# Binder design against a putative isochorismatase family protein

A phenylalanine flanked by a leucine and a pair of prolines marked one side of the binding site on the target, a putative isochorismatase family protein. The rest of the site was mostly loops, with a hydrophobic patch and an acidic edge. None of the binders described here was made or assayed, and all structures and binding effects were computed.

Target sequence: MTKKALILIDYTYDFVAEDGKLTAGKLAQVISERIAQVTQEAFEQGDYIFFAIDSHDEADSFHPESRLFPPHNIKGTSGRQLYGPLADFYAEHQDDARVFWMDKRHYSAFSGTDLDIRLRERRVETLVLTGVLSDICVLHTAIDAYNLGYKIEIIASAIASITEEAHAFALNHLEHVLGATILP

Starting minibinder, 72 residues: FFFLSADEDTDRLVRRFENHDYGGFYFLRDLWQFARRHPDSRLSRAYRSYSSAELTRIYDSGRAAEFVRRYR

The predicted pose of the binder on its target:
């Protein structure tokens, strides 16, 4: 049976904590236990776990986001730390051969990273996407996964956006345009 | 590409937050963008004096437009 890969997107202090530099707020905060639970379950099933975590250089004026968003997830800052009990999972399992940390500079976890290379080497065909934001980095990662020929599963309770409306838009697009399986 | 005065751009932000629920994330982002365009304005000074947590709470309480208007 081919293993799946859980891709955990951007669940960091800066994106989630109340005083994070670019916090997504309460809807992102309330899934902290659930996202840790689904990550633990995927790990126990023998799946690969990839943490795809936003990483920016300070004062990088050539980055496309430099005019759109305040500085966040800056290399070497505490803002890049995982939020909530998910941090405990990573601390415990970070040296496991199935657990990977990868920095990303773009919305999509695929853009400019070795994610596709590592997934192909492991013969992964199905991705489980989790994290934030449903309608930005999660959606952009799913669009790339679709174009690369991966099957996509979404655990709806383990992704979040800023508003319920944005979240619902993302789920509809994921399911009906990208053919993702939406799980509770 | 058009430049707005601080007053015109503040009025633009008031209208945005009265008419749309963007979420606190974009409230933070829009204030940051405003502060880059108008660094010496009253609103920019206010923005720099509040934490992201305080600004998010202002947004969540439905007072984003009121906040921007206060610092016109």
């Amino acid at each position: 049976m081919t293993k799946k890969a859980l891709i955990l997107i951007d669940y960091t202090y800066d994106f989630v904590a109340e005083d994070g530099k670019l916090t997504a707020g309460k809807l992102a905060q309330v899934i902290s236990e659930r996202i840790a639970q689904v990550t633990q379950e995927a790990f126990e099933q023998g799946d690969y776990i990839f943490f795809a975590i936003d990483s920016h250089d300070e004062a990088d004026s050539f980055h496309p986001e430099s005019r759109l968003f305040p500085p966040h997830n800056i290399k070497g800052t505490s803002g890049r730390q995982l939020y909530g009990p998910l941090a405990d999972f990573y601390a415990e399992h970070q040296d496991d051969a199935r657990v990977f940390w990868m920095d990303k500079r773009h919305y999509s976890a695929f853009s400019g990273t070795d994610l596709d290379i590592r997934l192909r080497e492991r013969r992964v065909e199905t991705l489980v996407l989790t994290g934030v934001l449903s309608d930005i980095c999660v959606l952009h990662t799913a669009i790339d996964a679709y174009n690369l020929g991966y099957k996509i599963e979404i655990i709806a309770s383990a992704i979040a956006s800023i508003t319920e409306e944005a979240h619902a838009f993302a789920l509809n697009h994921l399911e009906h345009v990208l053919g993702a399986t939406i799980l509770p | 590409f058009f430049f707005l005065s601080a007053d015109e751009d503040t009025d633009r932000l008031v209208r945005r937050f009265e008419n749309h629920d963007y979420g606190g994330f974009y409230f933070l982002r829009d204030l940051w963008q405003f502060a880059r365009r108008h660094p010496d304005s009253r609103l920019s000074r206010a923005y720099r004096s509040y934490s992201s947590a305080e600004l998010t709470r202002i947004y969540d309480s439905g007072r984003a437009a009121e906040f921007v208007r206060r610092y016109r």

In the starting model, binder helix 2 set Phe25 against the patch around target Leu22, Leu133 and Ile162, and Trp32 against the target stretch from Arg67 to Pro71. Helix 4 met the acidic edge at target Glu18 and Asp19. Each round altered the working design, meaning the best one so far.

## Round 1

Bottom line on Gly24 to Val and Arg29 to Ile, both in helix 2: improved predicted binding. Gly24 had only grazed target Ile162, whereas Val24 rested on Thr23. Ile29 kept the arginine's contact with target Phe69 and traded Leu68 for Leu22. Binder Leu28 also reached target Leu22, and binder Thr56 gained a hydrogen bond to the backbone of target Glu18, although binder Arg57 lost its salt bridge there.

Compact nonpolar side chains probably suited this surface, though neither change could be credited alone. Both were kept.

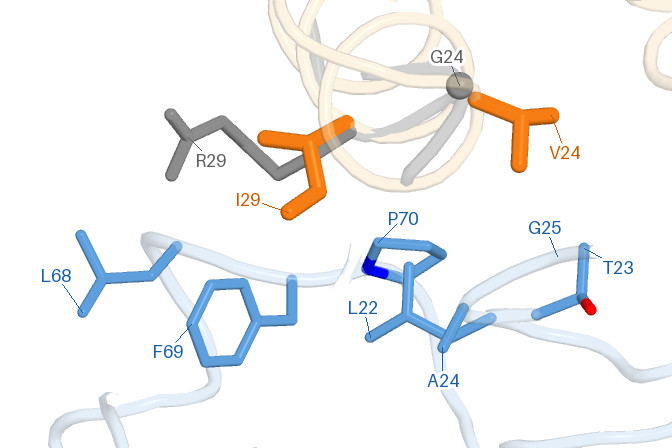
Arg29 to Ile and Gly24 to Val near target Leu22, Thr23 and Phe69, with old side chains gray, new ones orange and target residues blue. In every panel, a dashed line is a polar contact in that particular model; only those that persist from model to model count as bonds in the text.

## Round 2

Val24 to Met, Phe25 to Gln and Trp32 to Leu, compared with the working design, produced far looser predicted binding. The binder could no longer be placed reliably. Phe25 had covered the hydrophobic patch and Trp32 had lain along target Arg67 to Pro70, so removing both rings plausibly stripped helix 2 of its main supports. The changes were dropped.

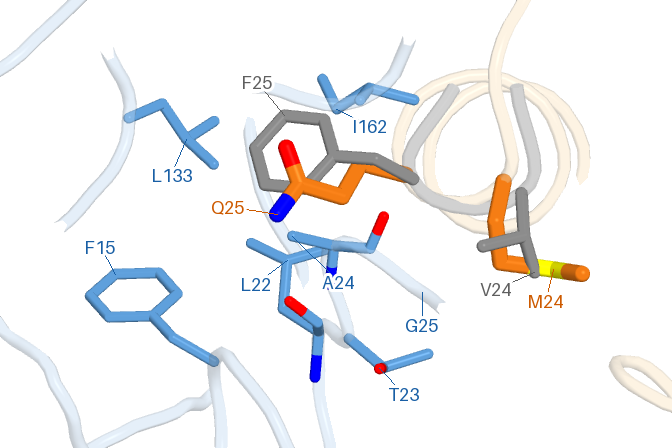
Phe25 to Gln and Val24 to Met, overlaid on the earlier pose near target Leu22, Thr23, Leu133 and Ile162.

## Round 3

Trp32 to Ile and Gln33 to Tyr were evaluated for their effect on binding, and the prediction was strongly unfavorable. No dependable bound arrangement emerged. Isoleucine may have been too small to replace the tryptophan ring, but Gln33, which had hydrogen-bonded to the backbone of target Leu68, was replaced too. Neither change was kept.

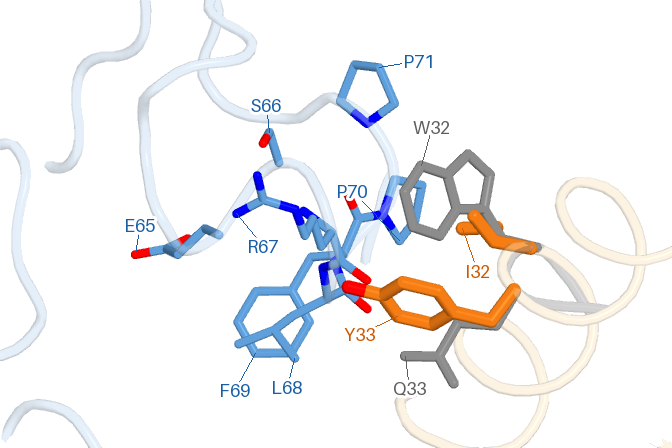
Trp32 to Ile and Gln33 to Tyr, superimposed on the earlier pose beside target Arg67, Leu68, Phe69 and Pro70.

## Round 4

Bottom line on Val24 to Thr and Trp32 to Ser: much poorer predicted binding. The binder's placement was again uncertain. Threonine is close to valine in shape, so the likelier cause was exchanging a broad ring for a small polar group beside target Phe69 and Pro70. The working design stood.

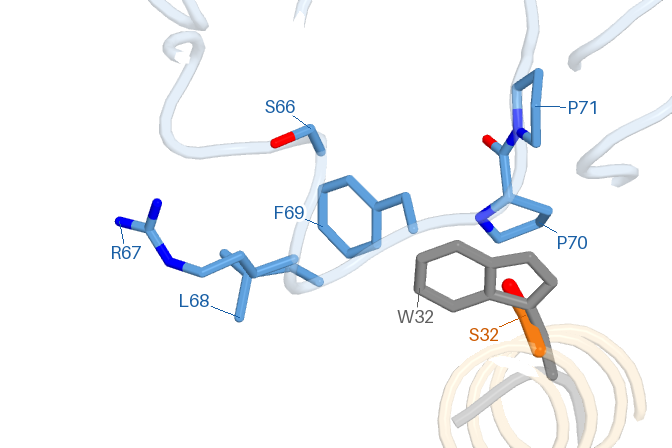
Trp32 to Ser beside target Ser66 through Pro71.

## Round 5

Arg15 to Asp, Val24 to His and Ile29 to Arg, set against the working design, produced looser modelled binding. Position 15, in helix 1, made no lasting target contact in either form. His24 hydrogen-bonded to the backbone of target Thr23, while Arg29 returned from target Leu22 to Leu68. Binder Leu28 left Leu22 as well, and binder Thr56 lost its hydrogen bond. The new polar contact apparently did not repay these losses, and the set was discarded.

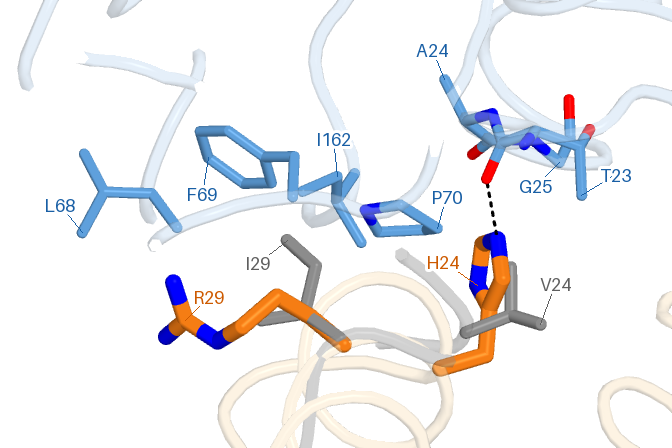
Val24 to His and Ile29 to Arg near target Thr23, Ala24, Leu68 and Phe69.

## Round 6

Trp32 to Tyr, Ser52 to Asn and Ala53 to Gly were evaluated together, and the predicted effect on binding was favorable. Tyr32 kept a ring against target Leu68 to Pro70, reached Pro71 and added a hydrogen bond to the Ser66 backbone. In helix 4, Asn52 bonded to the backbone of target Lys21 instead of Asp19 and Gly20, and Gly53 only brushed the acidic edge. Binder Arg36 met target Arg67, and binder Arg57 regained its salt bridge.

Tyrosine's combination of ring and hydroxyl was a plausible contributor, though it was not isolated. All three changes were carried forward.

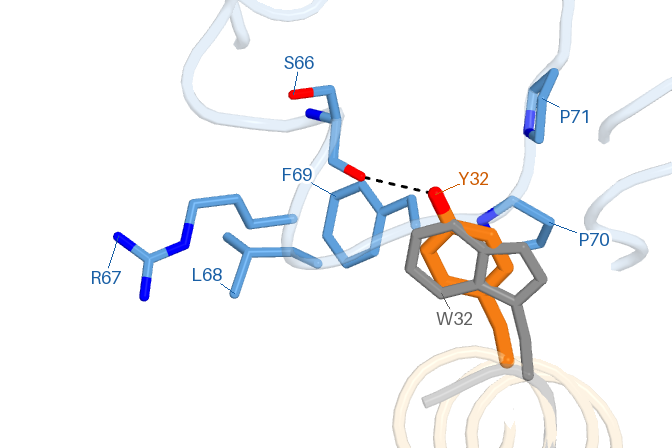
Trp32 to Tyr beside target Ser66, Leu68, Phe69, Pro70 and Pro71.

## Round 7

Bottom line on Tyr50 to Arg: much poorer computed binding. Tyr50 sat in a binder loop without consistent target contact, yet the variant had no trustworthy docked position. The contacts did not explain this, although the tyrosine may have supported the binder's own fold just before helix 4. Tyr50 stayed.

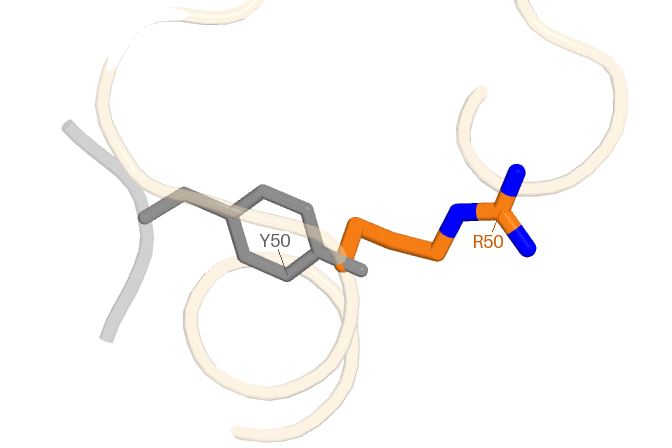
Tyr50 to Arg, overlaid on the earlier pose, with no target residue near enough to draw.

## Round 8

Val24 to Gly and Thr56 to Ala, compared with the working design, produced far looser predicted binding. Glycine gave up the packing against target Thr23, and alanine lacked the hydroxyl to bond with the backbone of target Glu18. Binder Phe25 also lost touch with target Ala24. Trimming both side chains probably loosened the hold of both helices on the same target loop, and neither change was retained.

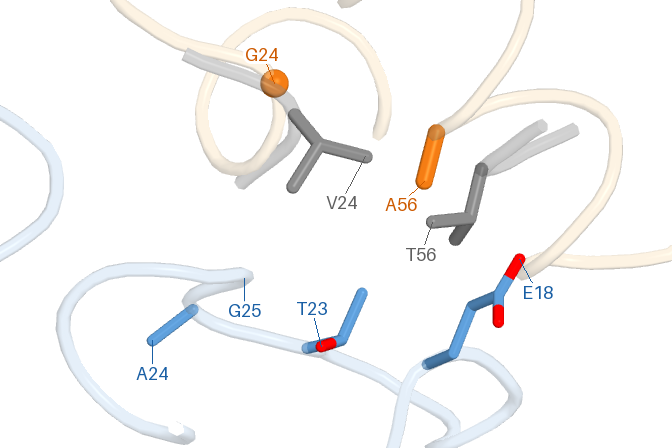
Thr56 to Ala and Val24 to Gly near target Glu18, Thr23 and Ala24.

## Round 9

Phe25 to Tyr, Asn52 to Ser and Arg57 to Asp were evaluated for their effect on binding, and the prediction was about neutral. Tyr25 kept the hydrophobic contacts and added target Thr23, while Ser52 bonded again to the backbone of target Asp19 and Gly20. Asp57 replaced a salt bridge with a like charge beside target Glu18, which binder Asp60 also approached. Gains and losses may have cancelled, and the working design was unchanged.

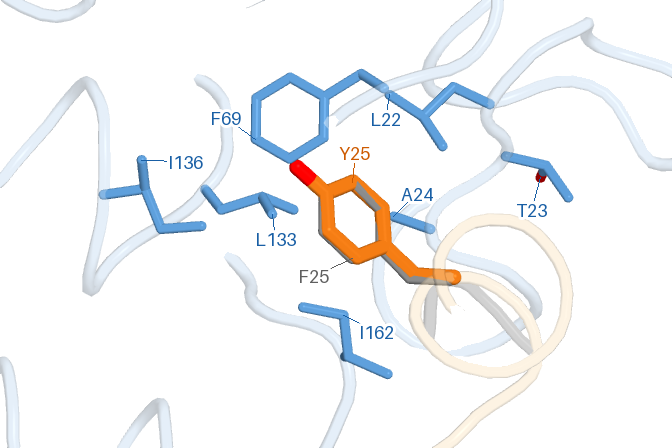
Phe25 to Tyr among target Leu22, Thr23, Leu133, Ile136 and Ile162.

## Round 10

Bottom line on Phe25 to Ile and Gln33 to Tyr: poorer predicted binding. Ile25 still touched target Leu22 and Ile162 but lost Ala24, Leu133 and Ile136, suggesting that it underfilled the patch. Tyr33 bonded to the backbone of target Ser66 and Phe69, but its neighbor Tyr32 lost its own bond to Ser66, so the two tyrosines may have competed. The pair was dropped.

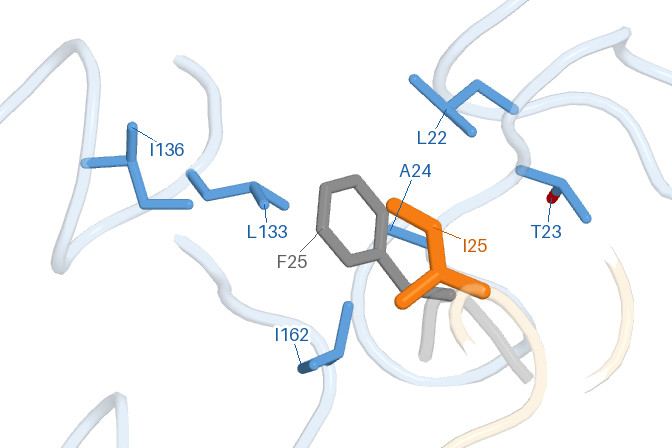
Phe25 to Ile among target Leu22, Ala24, Leu133, Ile136 and Ile162.

## Round 11

Asn52 to Ser alone, compared with the working design, produced tighter predicted binding. Serine exchanged the hydrogen bond to the backbone of target Lys21 for bonds to the backbone of Asp19 and Gly20, while still touching Lys21. Its short side chain seemed to fit this turn better, even though the binder's Arg57 salt bridge disappeared.

Ser52 was kept. Its benefit here suggested that the other changes in round 9 had together offset it.

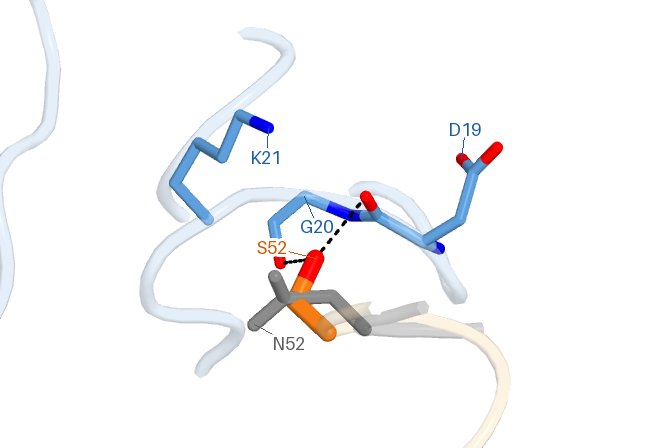
Asn52 to Ser beside target Asp19, Gly20 and Lys21.

## Round 12

Val24 to Phe and Tyr32 to Phe were evaluated together, and the computed effect on binding was strongly unfavorable. Phe32 kept the ring contacts but could not hydrogen-bond to target Ser66. Phe24 added bulk while still reaching only target Thr23. Either the missing hydroxyl or the larger side chain could have been responsible, and both changes were discarded.

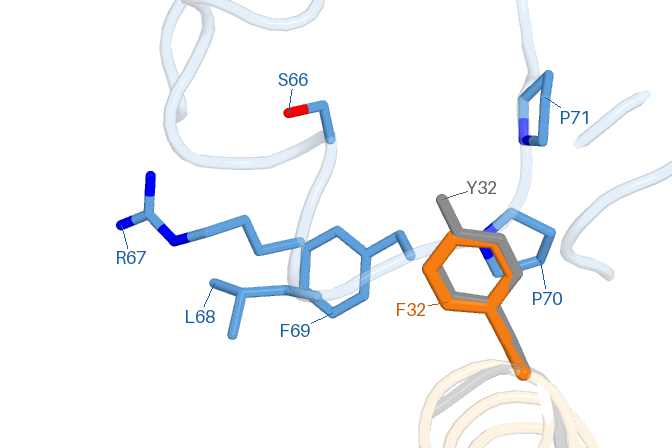
Tyr32 to Phe beside target Ser66, Leu68, Phe69 and Pro70.

## Round 13

Bottom line on Val24 to Asn, Phe25 to Tyr and Ser52 to Gln: much poorer modelled binding. Asn24 bonded to the backbone of target Thr23, but Tyr25 missed target Ala24 and Ile136, which it had reached in round 9. Gln52 shifted its hydrogen bonding to target Lys21, and binder Thr56 lost hold of target Glu18. The longer polar side chains may have nudged the binder out of position. None of the changes was kept.

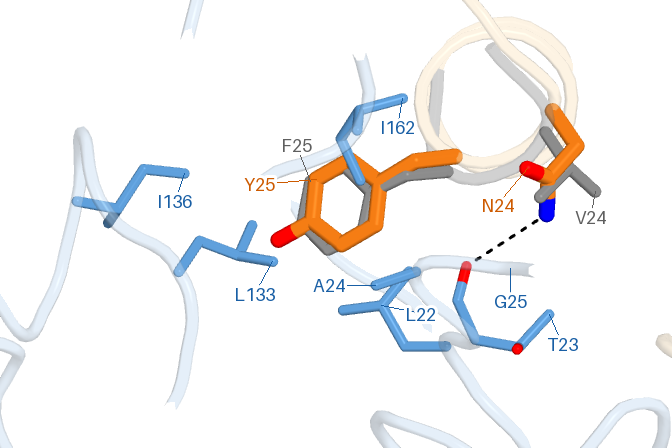
Phe25 to Tyr and Val24 to Asn near target Leu22, Thr23, Ala24 and Ile136.

## Round 14

Tyr22 to Ser, Phe25 to Arg and Gln33 to Arg, set against the working design, produced far looser predicted binding. Binder loop position 22 only skimmed target Ile162 and Thr163 either way, and Arg33 preserved the glutamine's contacts with target Leu68. Arg25 bonded to the backbone of target Leu22 but lost Ile136. Placing its charge in the hydrophobic patch was the likeliest cost. The working design stood.

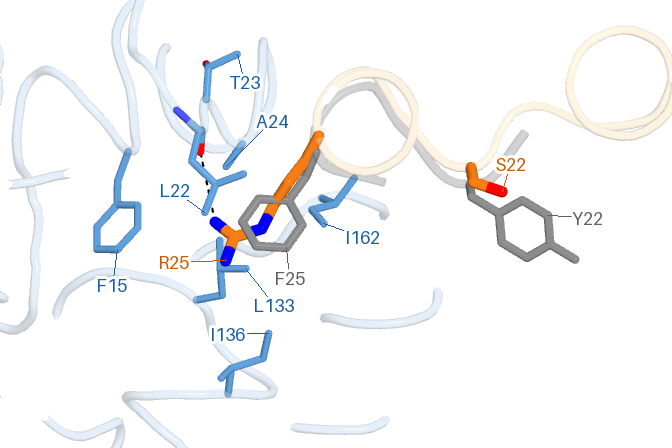
Phe25 to Arg and Tyr22 to Ser near target Leu22, Leu133, Ile136 and Ile162.

## Round 15

Phe25 to Val, Gln33 to Ser and Tyr47 to Leu were evaluated for their effect on binding, and the prediction was strongly unfavorable. The model gave no reliable complex. Valine was probably too short for the patch, and serine may not have reached target Leu68. Tyr47, in helix 3, had only grazed target Pro70 but could have mattered to the fold. The set was dropped.

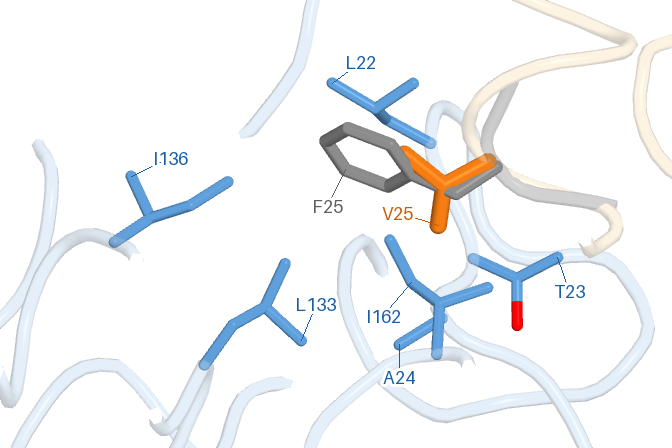
Phe25 to Val, superimposed on the earlier pose among target Leu22, Leu133, Ile136 and Ile162.

## Round 16

Bottom line on Val24 to Ile and Tyr32 to Trp: poorer predicted binding. Ile24 rested on target Thr23 as valine had. Trp32 added contacts with target Arg67 and Pro71 but lacked the bond to Ser66, and binder Gln33, Arg36 and Ser52 each lost packing. The broader ring apparently did not make up for this, although the isoleucine may have shared the cost. Neither change was kept.

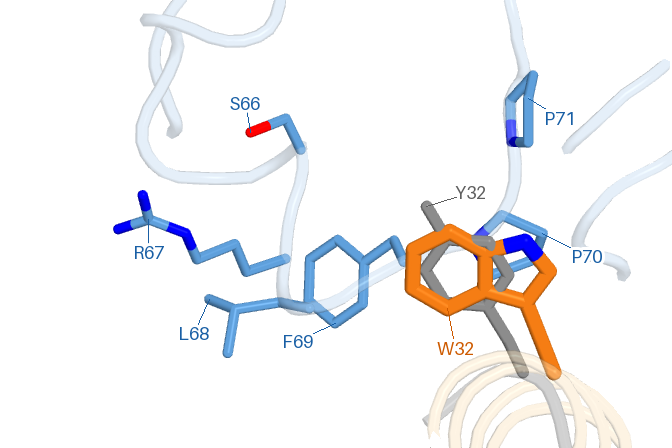
Tyr32 to Trp beside target Ser66, Arg67, Phe69 and Pro71.

## The final design and what the target wanted

The best design came from round 11 and was predicted to bind far better than the start, with a confidently modelled interface. It carried Gly24 to Val, Arg29 to Ile, Trp32 to Tyr and Ala53 to Gly.

Final sequence: FFFLSADEDTDRLVRRFENHDYGVFYFLIDLYQFARRHPDSRLSRAYRSYSSGELTRIYDSGRAAEFVRRYR

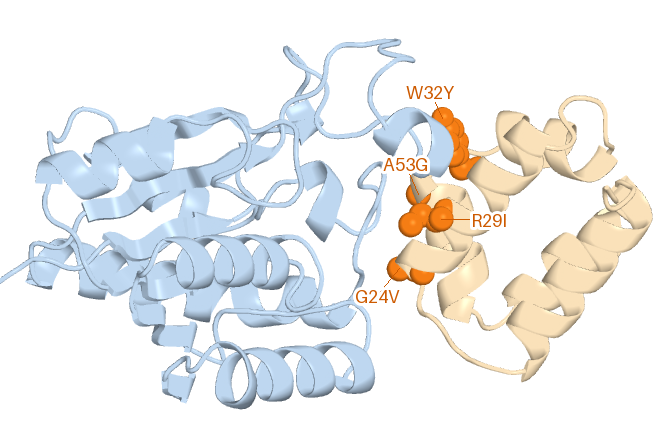
The final complex, with the target pale blue, the binder pale orange and the side chains that differ from the start as orange spheres.

The predictions favored two aromatic anchors on binder helix 2. Phe25 filled the patch of target Leu22, Ala24, Leu133, Ile136 and Ile162, and Tyr32 lay along target Leu68 to Pro70 while bonding to the Ser66 backbone. Around them, the favored side chains were mostly aliphatic, with Val24 on target Thr23 and both Leu28 and Ile29 on target Leu22. Polar residues served by bonding to the target backbone: binder Gln33 to Leu68, Ser52 to Asp19 and Gly20, and Thr56 to Glu18. A salt bridge to target Glu18 was not required.

The predictions disfavored variants with a smaller or charged residue at binder position 25, no aromatic ring at 32, a longer amide at 52, or arginine in place of Tyr50. Every variant that replaced Val24 also fared worse. Only positions 50 and 52 were changed alone, so the other preferences were inferred from combined changes.